A proline is the most distinctive residue of this site. It stands where a short loop gives way to a helix, and the helix surface beside it is rich in methionine and leucine. Next to that greasy patch runs a strand carrying an arginine and an aspartate, so a binder meets oil on one side and charge on the other. The target is the SCP2 sterol-binding domain-containing protein from Gammaproteobacteria, and domains of this family are known for binding lipids. The binder is a nanobody, a single antibody domain that makes contact mainly through three loops, CDR1, CDR2 and CDR3.

Every pose and every verdict below is a structure prediction model's opinion of the interface; nothing here was measured in a laboratory.

Target sequence: MSADEIIEQLKSKFNPEAAQGKDLTFQFMIEGYQNYSLKVKDGTCVIVEGVVNDADVTLSMDKQDFKAMLNKELNAMMALMTGKLRIDGNPLLAMQLSQLFSI

Starting nanobody: QVQLVESGGGSVQAGGSLRLSCAASGSVSRILIMGWFRQAPGKEREGVAALNVADGSAYYANSVKGRFTVSLDNAKNTVYLQMNSLKPEDTALYYCAAIESRAGRSGNGRQWTYWGQGTQVTVSA

Co-folded model of the target and the binder:
Amino acid sequence: MSADEIIEQLKSKFNPEAAQGKDLTFQFMIEGYQNYSLKVKDGTCVIVEGVVNDADVTLSMDKQDFKAMLNKELNAMMALMTGKLRIDGNPLLAMQLSQLFSI
Amino acid sequence: QVQLVESGGGSVQAGGSLRLSCAASGSVSRILIMGWFRQAPGKEREGVAALNVADGSAYYANSVKGRFTVSLDNAKNTVYLQMNSLKPEDTALYYCAAIESRAGRSGNGRQWTYWGQGTQVTVSA
């Protein structure tokens, strides 16, 4: 799956109403794959391939687990419990992903 | 520093119930997430349930959904795991664990900083 297909899939899952009043940047570091940053601000999202230096929280996982999360086959808490997800930053911010995106 | 002490384990027949307790002491205000793990002999340790301490939201492994409930008593700094409809497959040493606000920030990589010593649950057919 290409980076453009991943970005479109994430955008299609975005919940603008849940993002009202938010100002959060999530960094995904995906082993064996491209990295993505998700900027969520005031009901909008911007998703780009790459790494930013100002993320509020960084989520690290491998490609298989990332795809499982996109397909709602793996939630962030269970990934954290099984060692499939490492979080740098406040893990409660990472838990907001399921409200902001249908993942 | 946080100390976690589990209790409530024991032996029960299939279909029975047990309630595990995890009492937290020390610097408990820094705890963000409490979790229950289990390890059966010869198997890898697995996550069972977790609780966001701030809002009480709970998460469950698929193998226990609908049967286990995690809850928090803030006044006692104690997290419970209510286990209903127990099966022989639930036999394991059950551990309580916690994530603190600074977990994963520096280079040791460990997310679950604090662990209890475990309490045995044995479910007979």

Residues are numbered sequentially along each chain, not by an antibody scheme. The proline is target Pro91. In the starting design, binder Leu32 and Ile33 in CDR1 sat against Pro91 and Leu92, and Ile33 also met Met77. Ala50 and Tyr59 in CDR2 covered the methionines, with Phe37 of the framework beneath them on Met81. In CDR3, Ile99 touched Leu80, Trp112 touched Met81, and Gln111 lay along Leu80, Arg86 and Ile87, its side chain hydrogen bonding to the backbone of Ile87. This design was the first current lead.

**Variant 1: I99L**

The swap was I99L in CDR3, and predicted affinity stayed about level, so the current lead was kept. Ile99 had rested on target Leu80. Leu99 kept that contact and added Pro91. Both side chains are greasy and equal in size, which may be why so little changed.

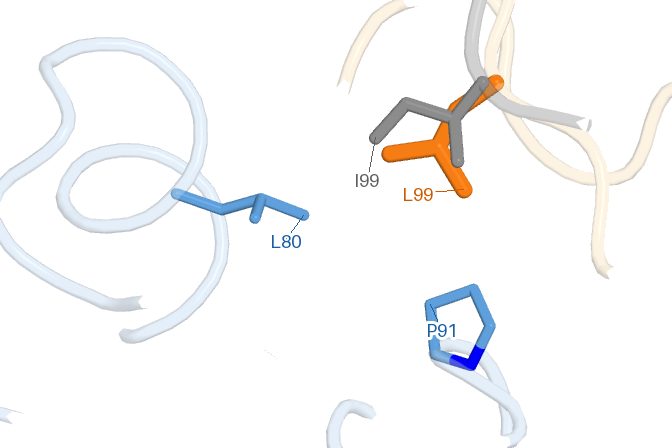
Close-up of I99L, with the old side chain in gray, the new one in orange and target residues Leu80 and Pro91 in blue. Only one of the repeated predictions is pictured each time, with dashes for its possible hydrogen bonds; only those that persist from model to model count as bonds in the text.

**Variant 2: R102E**

R102E, also in CDR3, reversed a charge. The calculation scored it about even with the current lead, which stayed in place. Neither Arg102 nor Glu102 held any steady contact with the target. A side chain that meets nothing probably has little to gain or lose, even when its charge flips.

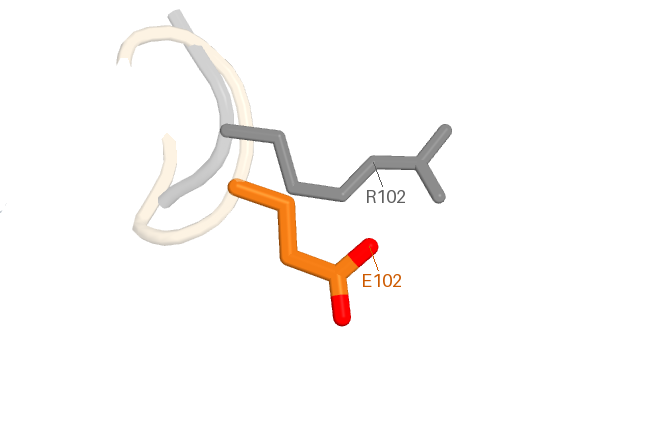
Close-up of R102E, where no target residue is close enough to be drawn.

**Variant 3: I99L and W112F**

This variant paired I99L with W112F, both in CDR3. Predicted affinity neither rose nor fell appreciably, and the current lead was unchanged. Leu99 again reached Leu80 and Pro91. Trp112 had covered Met81, while Phe112 touched both Leu80 and Met81. Phenylalanine is smaller than tryptophan but still aromatic and greasy, which plausibly let it do a similar job.

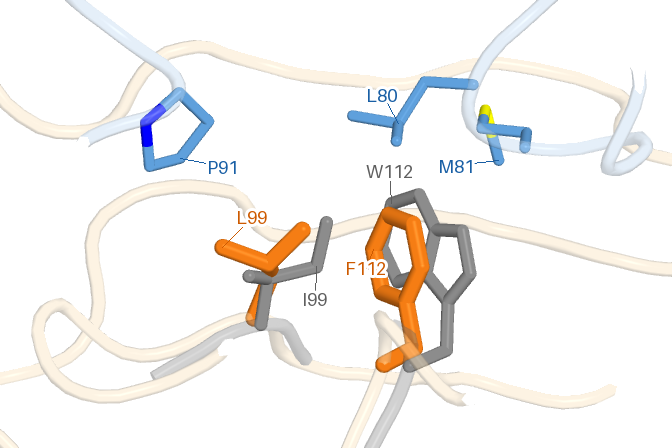
Close-up of W112F and I99L, with target residues Leu80, Met81 and Pro91.

**Variant 4: I33T and A50S**

Here I33T in CDR1 came together with A50S in CDR2, and the pair was strongly disfavored by the calculation. The current lead stood. Ile33 had covered Met77, Pro91 and Leu92, and Ala50 had sat on Met77 and Met81. With the swaps in place, the model could not settle on a trustworthy pose, so there are no new contacts to read. Both edits put a polar hydroxyl where the target is greasy, a likely handicap, but the two effects cannot be separated.

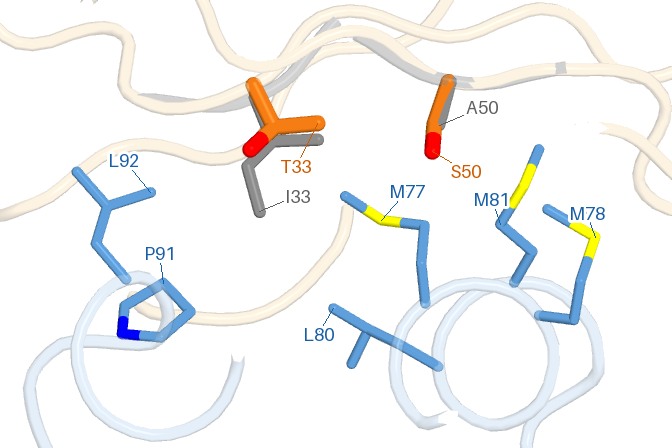
Close-up of I33T and A50S, the variant laid onto the earlier design's pose, with target residues Met77, Met78, Leu80, Met81, Pro91 and Leu92.

**Variant 5: A50F**

A50F tested position 50 alone, and predicted affinity fell sharply. The current lead was retained. Ala50 had been a small residue tucked against Met77 and Met81, and once again no reliable pose emerged for its replacement. Phenylalanine suits methionine in character, so its bulk is the likelier problem: a spot that fits alanine may have no room for a ring.

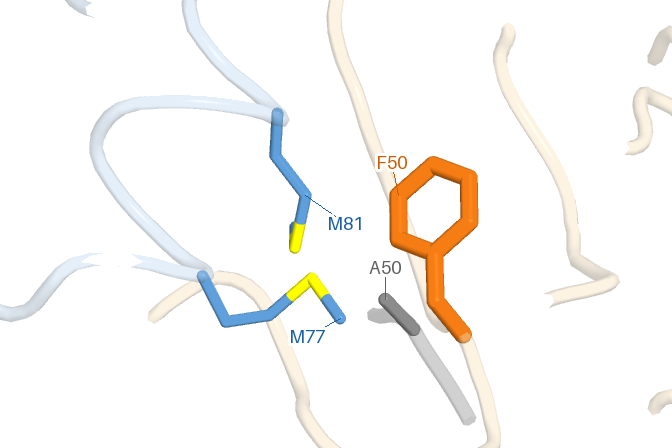
Close-up of A50F, with target residues Met77 and Met81.

**Variant 6: L32F and R105Y**

L32F in CDR1 was combined with R105Y in CDR3, and the variant scored below the current lead, which remained. Leu32 had touched Pro91 and Leu92, whereas Phe32 kept only Leu92. Arg105 had merely grazed Asp88, and Tyr105 found no steady partner. Elsewhere, Ile99 gained Pro91, but Ile33 lost it and Gln111 lost Arg86. The larger ring at position 32 may have fitted less well beside the proline, though this pair alone cannot say which swap did the harm.

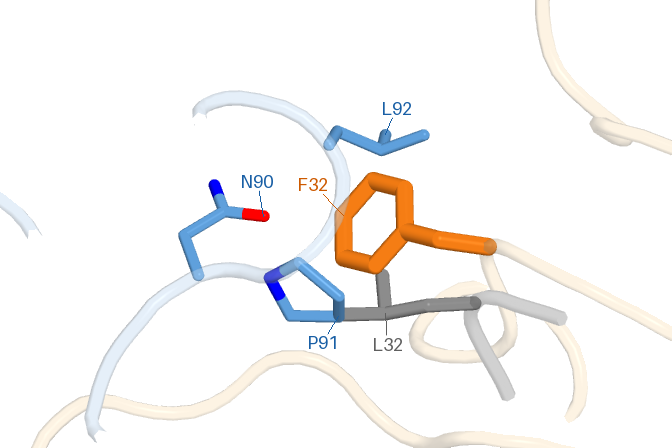
Close-up of L32F, with target residues Asn90, Pro91 and Leu92.

**Variant 7: R102S**

R102S returned to position 102, this time removing the charge and most of the side chain. The calculation saw no real difference, and the current lead carried on. Serine, like arginine before it, had no steady contact with the target. The position appears to lie outside the working interface.

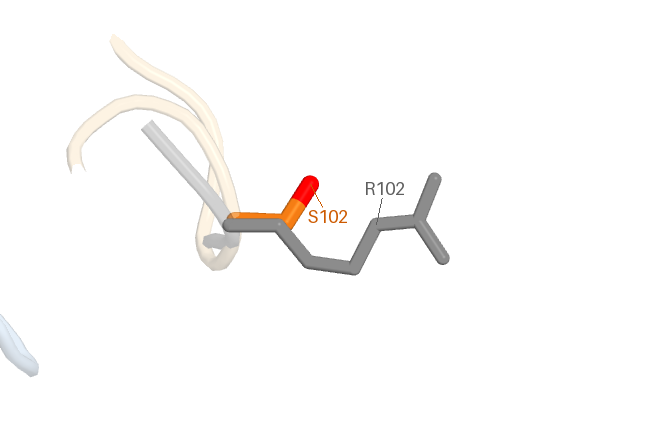
Close-up of R102S, where no target residue is close enough to be drawn.

**Variant 8: E100D and R102Y**

E100D shortened an acidic side chain in CDR3 while R102Y placed an aromatic ring two residues along. Predicted affinity held steady, so the current lead was not replaced. None of the four side chains, old or new, made a steady contact. Position 102 had now accepted an acid, a small polar residue and an aromatic one, each without a clear effect.

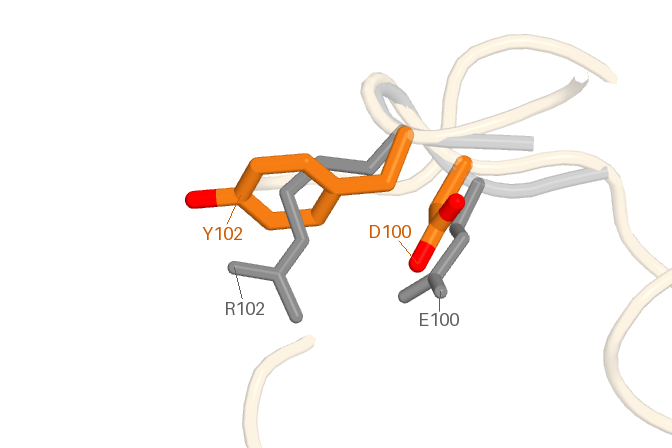
Close-up of E100D and R102Y, where no target residue is close enough to be drawn.

**Variant 9: L32I and R105Y**

L32I was tried with R105Y, and the result was a near tie with the current lead, which stayed. Ile32 kept both of leucine's contacts, Pro91 and Leu92. Tyr105 now rested on Gly89 and Asn90, while Gln111 again lost Arg86. Compare this with the L32F pair: R105Y was present in both, yet only the phenylalanine version fell behind. That points toward Phe32 as the weaker choice, without proving it.

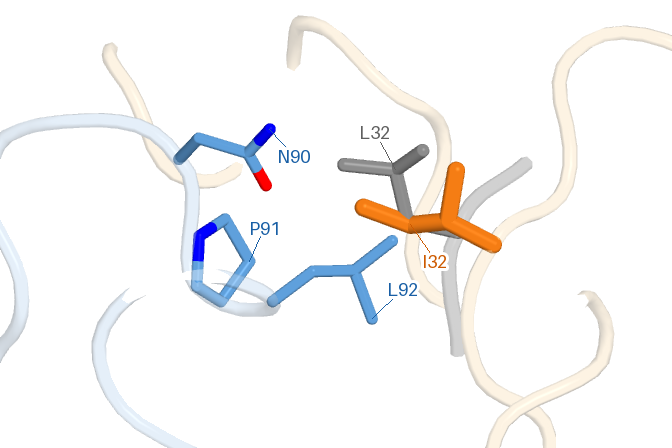
Close-up of L32I, with target residues Asn90, Pro91 and Leu92.

**Variant 10: Y59K**

Y59K exchanged an aromatic residue in CDR2 for a charged one, and it came out roughly equal to the current lead, which was kept. Tyr59 had covered Met77. Lys59 lay along Asn75, Met77 and Met78. Lysine has a long, largely greasy chain beneath its charge, which may explain how it stayed against methionine.

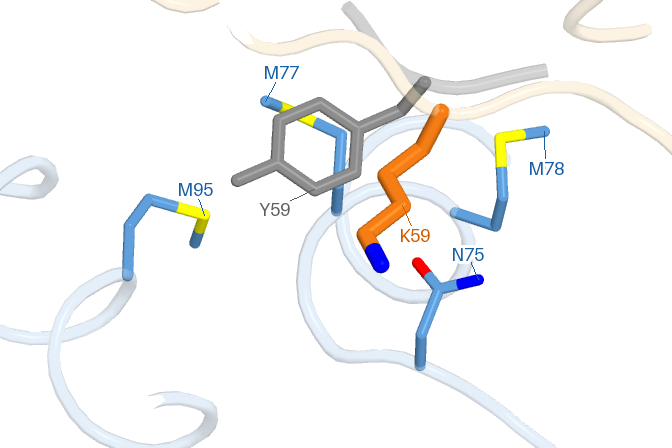
Close-up of Y59K, with target residues Asn75, Met77, Met78 and Met95.

**Variant 11: A103L and R105K**

A103L and R105K were made together in CDR3. Predicted affinity was essentially unmoved, and the current lead held. Ala103 had brushed Ile87 and Gly89, and Leu103 lost even that light touch. Lys105 settled against Asp88, which Arg105 had only grazed. Lysine keeps arginine's positive charge, a sensible match for an aspartate, but the firmer contact brought no clear gain.

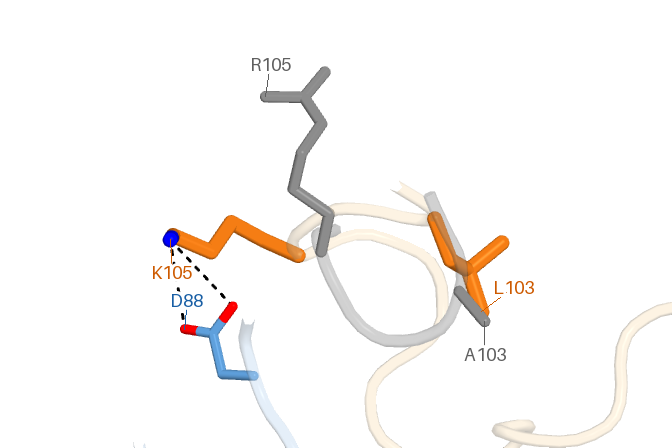
Close-up of R105K and A103L, with target residue Asp88.

**Variant 12: L32F and I33D**

This variant changed two neighbors in CDR1, L32F and I33D, and was heavily disfavored by the calculation. The current lead remained. Leu32 and Ile33 had together covered Met77, Pro91 and Leu92, and the model offered no dependable pose for the new pair. A negative charge facing methionine, proline and leucine is a probable cause, although Phe32 may have contributed.

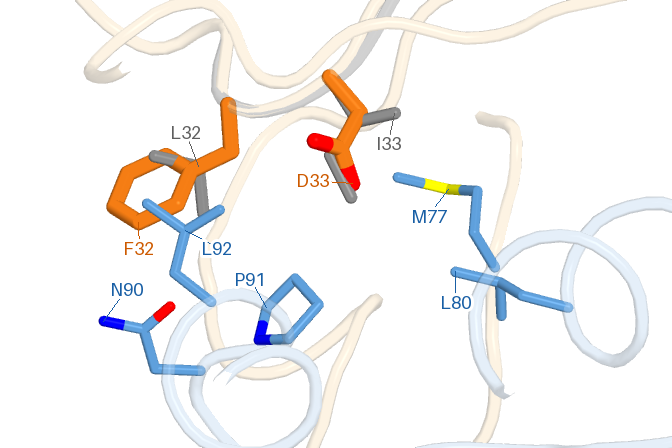
Close-up of I33D and L32F, the variant laid onto the earlier design's pose, with target residues Met77, Leu80, Asn90, Pro91 and Leu92.

**Variant 13: I99L and E100D**

I99L and E100D were joined in CDR3, and the pair scored above the current lead. It became the new lead, with both swaps carried forward. Leu99 touched Leu80 and Pro91, as it had before, and Asp100 just grazed Gly89 and Pro91. Nearby, the backbones of Ser101 and Ala103 formed hydrogen bonds with the backbones of Asn90 and Gly89, and Ser101 also rested on Asn90. I99L alone had made little difference, and E100D was never tested alone, so the gain belongs to the pair. The new backbone bonds may be part of it.

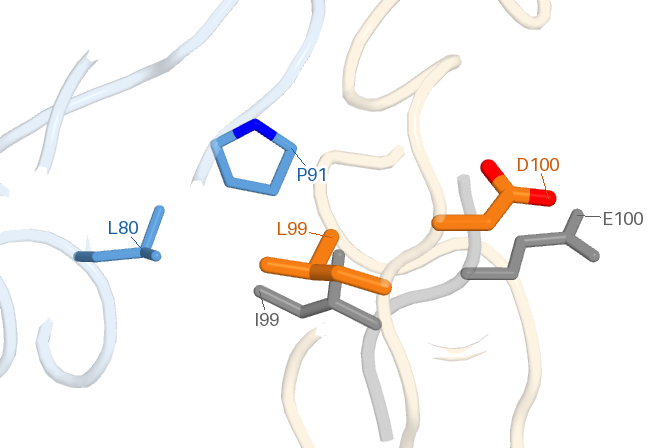
Close-up of I99L and E100D, with target residues Leu80 and Pro91.

**Variant 14: I33A and Q111Y**

Built on the new lead, this variant combined I33A in CDR1 with Q111Y in CDR3. Predicted affinity decreased, and the lead was unchanged. Ala33 only skimmed Met77, where isoleucine had sat firmly. Tyr111 kept Leu80, Ile87 and the hydrogen bond to the backbone of Ile87, but lost Arg86. The whole pose shifted: Leu32 let go of Pro91, Leu99 lost both its contacts, and Trp112 picked up Met77. Alanine is too small to cover what isoleucine covered, a plausible weakness, though Tyr111 cannot be cleared.

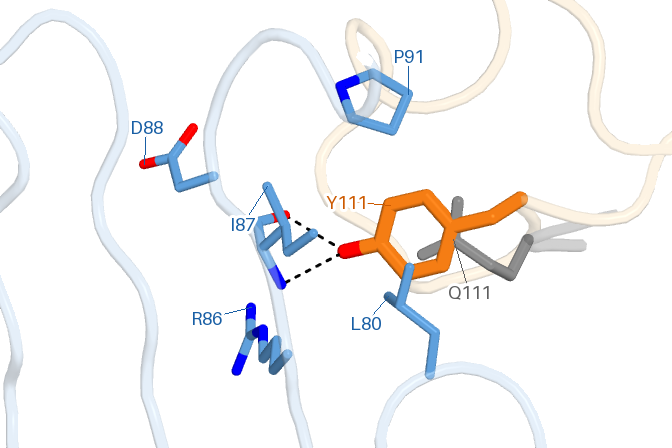
Close-up of Q111Y, the old binder laid onto the new pose, with target residues Leu80, Arg86, Ile87, Asp88 and Pro91.

**Variant 15: S101R and R105Y**

S101R and R105Y, both in CDR3, scored below the current lead, which stayed. In that lead, Ser101 held its backbone hydrogen bond with Asn90, and Arg105 formed a salt bridge with Asp88. Arg101 only brushed Gly89, Asn90 and Pro91, and Tyr105 only brushed Arg86 and Ile87. Tyrosine cannot replace arginine's charge, so losing the salt bridge probably hurt, but the lost backbone bond may matter as much.

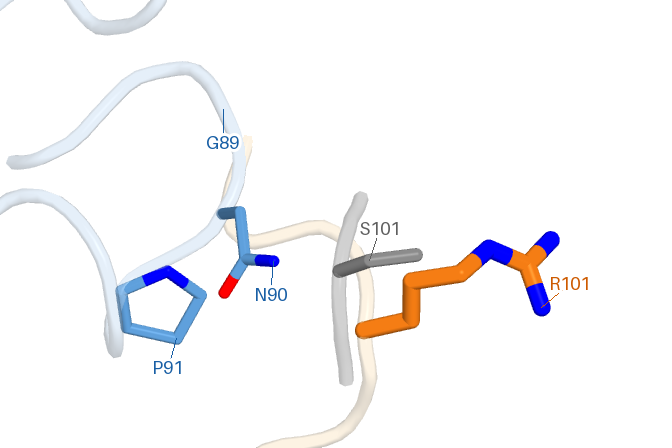
Close-up of S101R, with target residues Gly89, Asn90 and Pro91.

**Variant 16: L32V**

L32V, a single swap in CDR1, was favored by the calculation over the current lead and took its place. Val32 kept both Pro91 and Leu92. Around it, Ala54 gained Leu92, and Tyr59 spread onto Met78 and Met81. There were costs too, since Ile33 let go of Pro91 and Ser101 no longer rested on Asn90. Valine is slightly smaller than leucine and just as greasy, which may have let the neighbors settle closer.

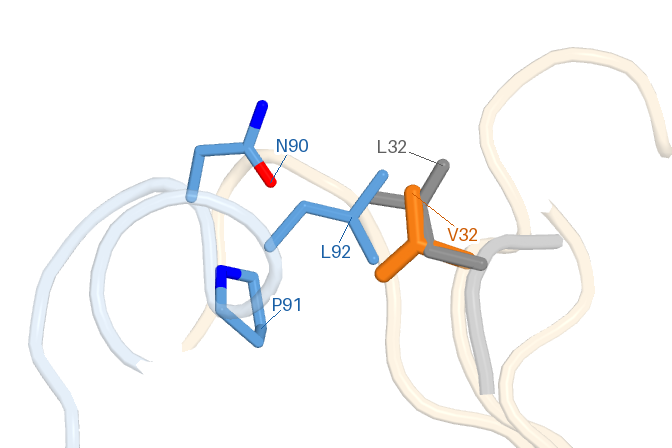
Close-up of L32V, with target residues Asn90, Pro91 and Leu92.

**The final design**

The last lead was the best overall. It carries L32V, I99L and E100D, and its predicted affinity is far above that of the starting design.

Final nanobody: QVQLVESGGGSVQAGGSLRLSCAASGSVSRIVIMGWFRQAPGKEREGVAALNVADGSAYYANSVKGRFTVSLDNAKNTVYLQMNSLKPEDTALYYCAALDSRAGRSGNGRQWTYWGQGTQVTVSA

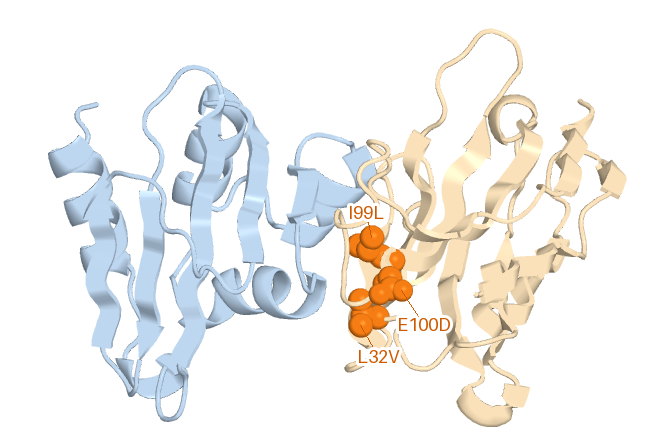
The whole final complex, with the target in pale blue, the binder in pale orange and the side chains that differ from the start as orange spheres.

**What this target wants from a binder**

The predictions favor a greasy, closely fitted surface over Met77, Met81, Pro91 and Leu92. Position 32 calls for a compact aliphatic side chain: valine did best, isoleucine held level, and both variants with phenylalanine lost ground, though always in company. Position 33 favors isoleucine; threonine, aspartate and alanine all appeared in losing pairs. Position 50 should stay small, since phenylalanine alone was costly, and serine is suspect but unproven. Position 59 can be tyrosine or lysine, as both can lie along methionine.

In CDR3, leucine at 99 reaches both Leu80 and Pro91, and it paid off beside Asp100. Position 112 accepts a large aromatic residue. Gln111 serves well through its bond to the backbone of Ile87, and tyrosine there remains unresolved. Near the loop, the final model keeps backbone hydrogen bonds from Ser101 and Ala103 to Asn90 and Gly89, and a positive charge at 105 to meet Asp88. Position 102 seems free to vary.

What the predictions advise against is polarity or charge at position 33, bulk at position 50, and changes that put the CDR3 backbone bonds at risk.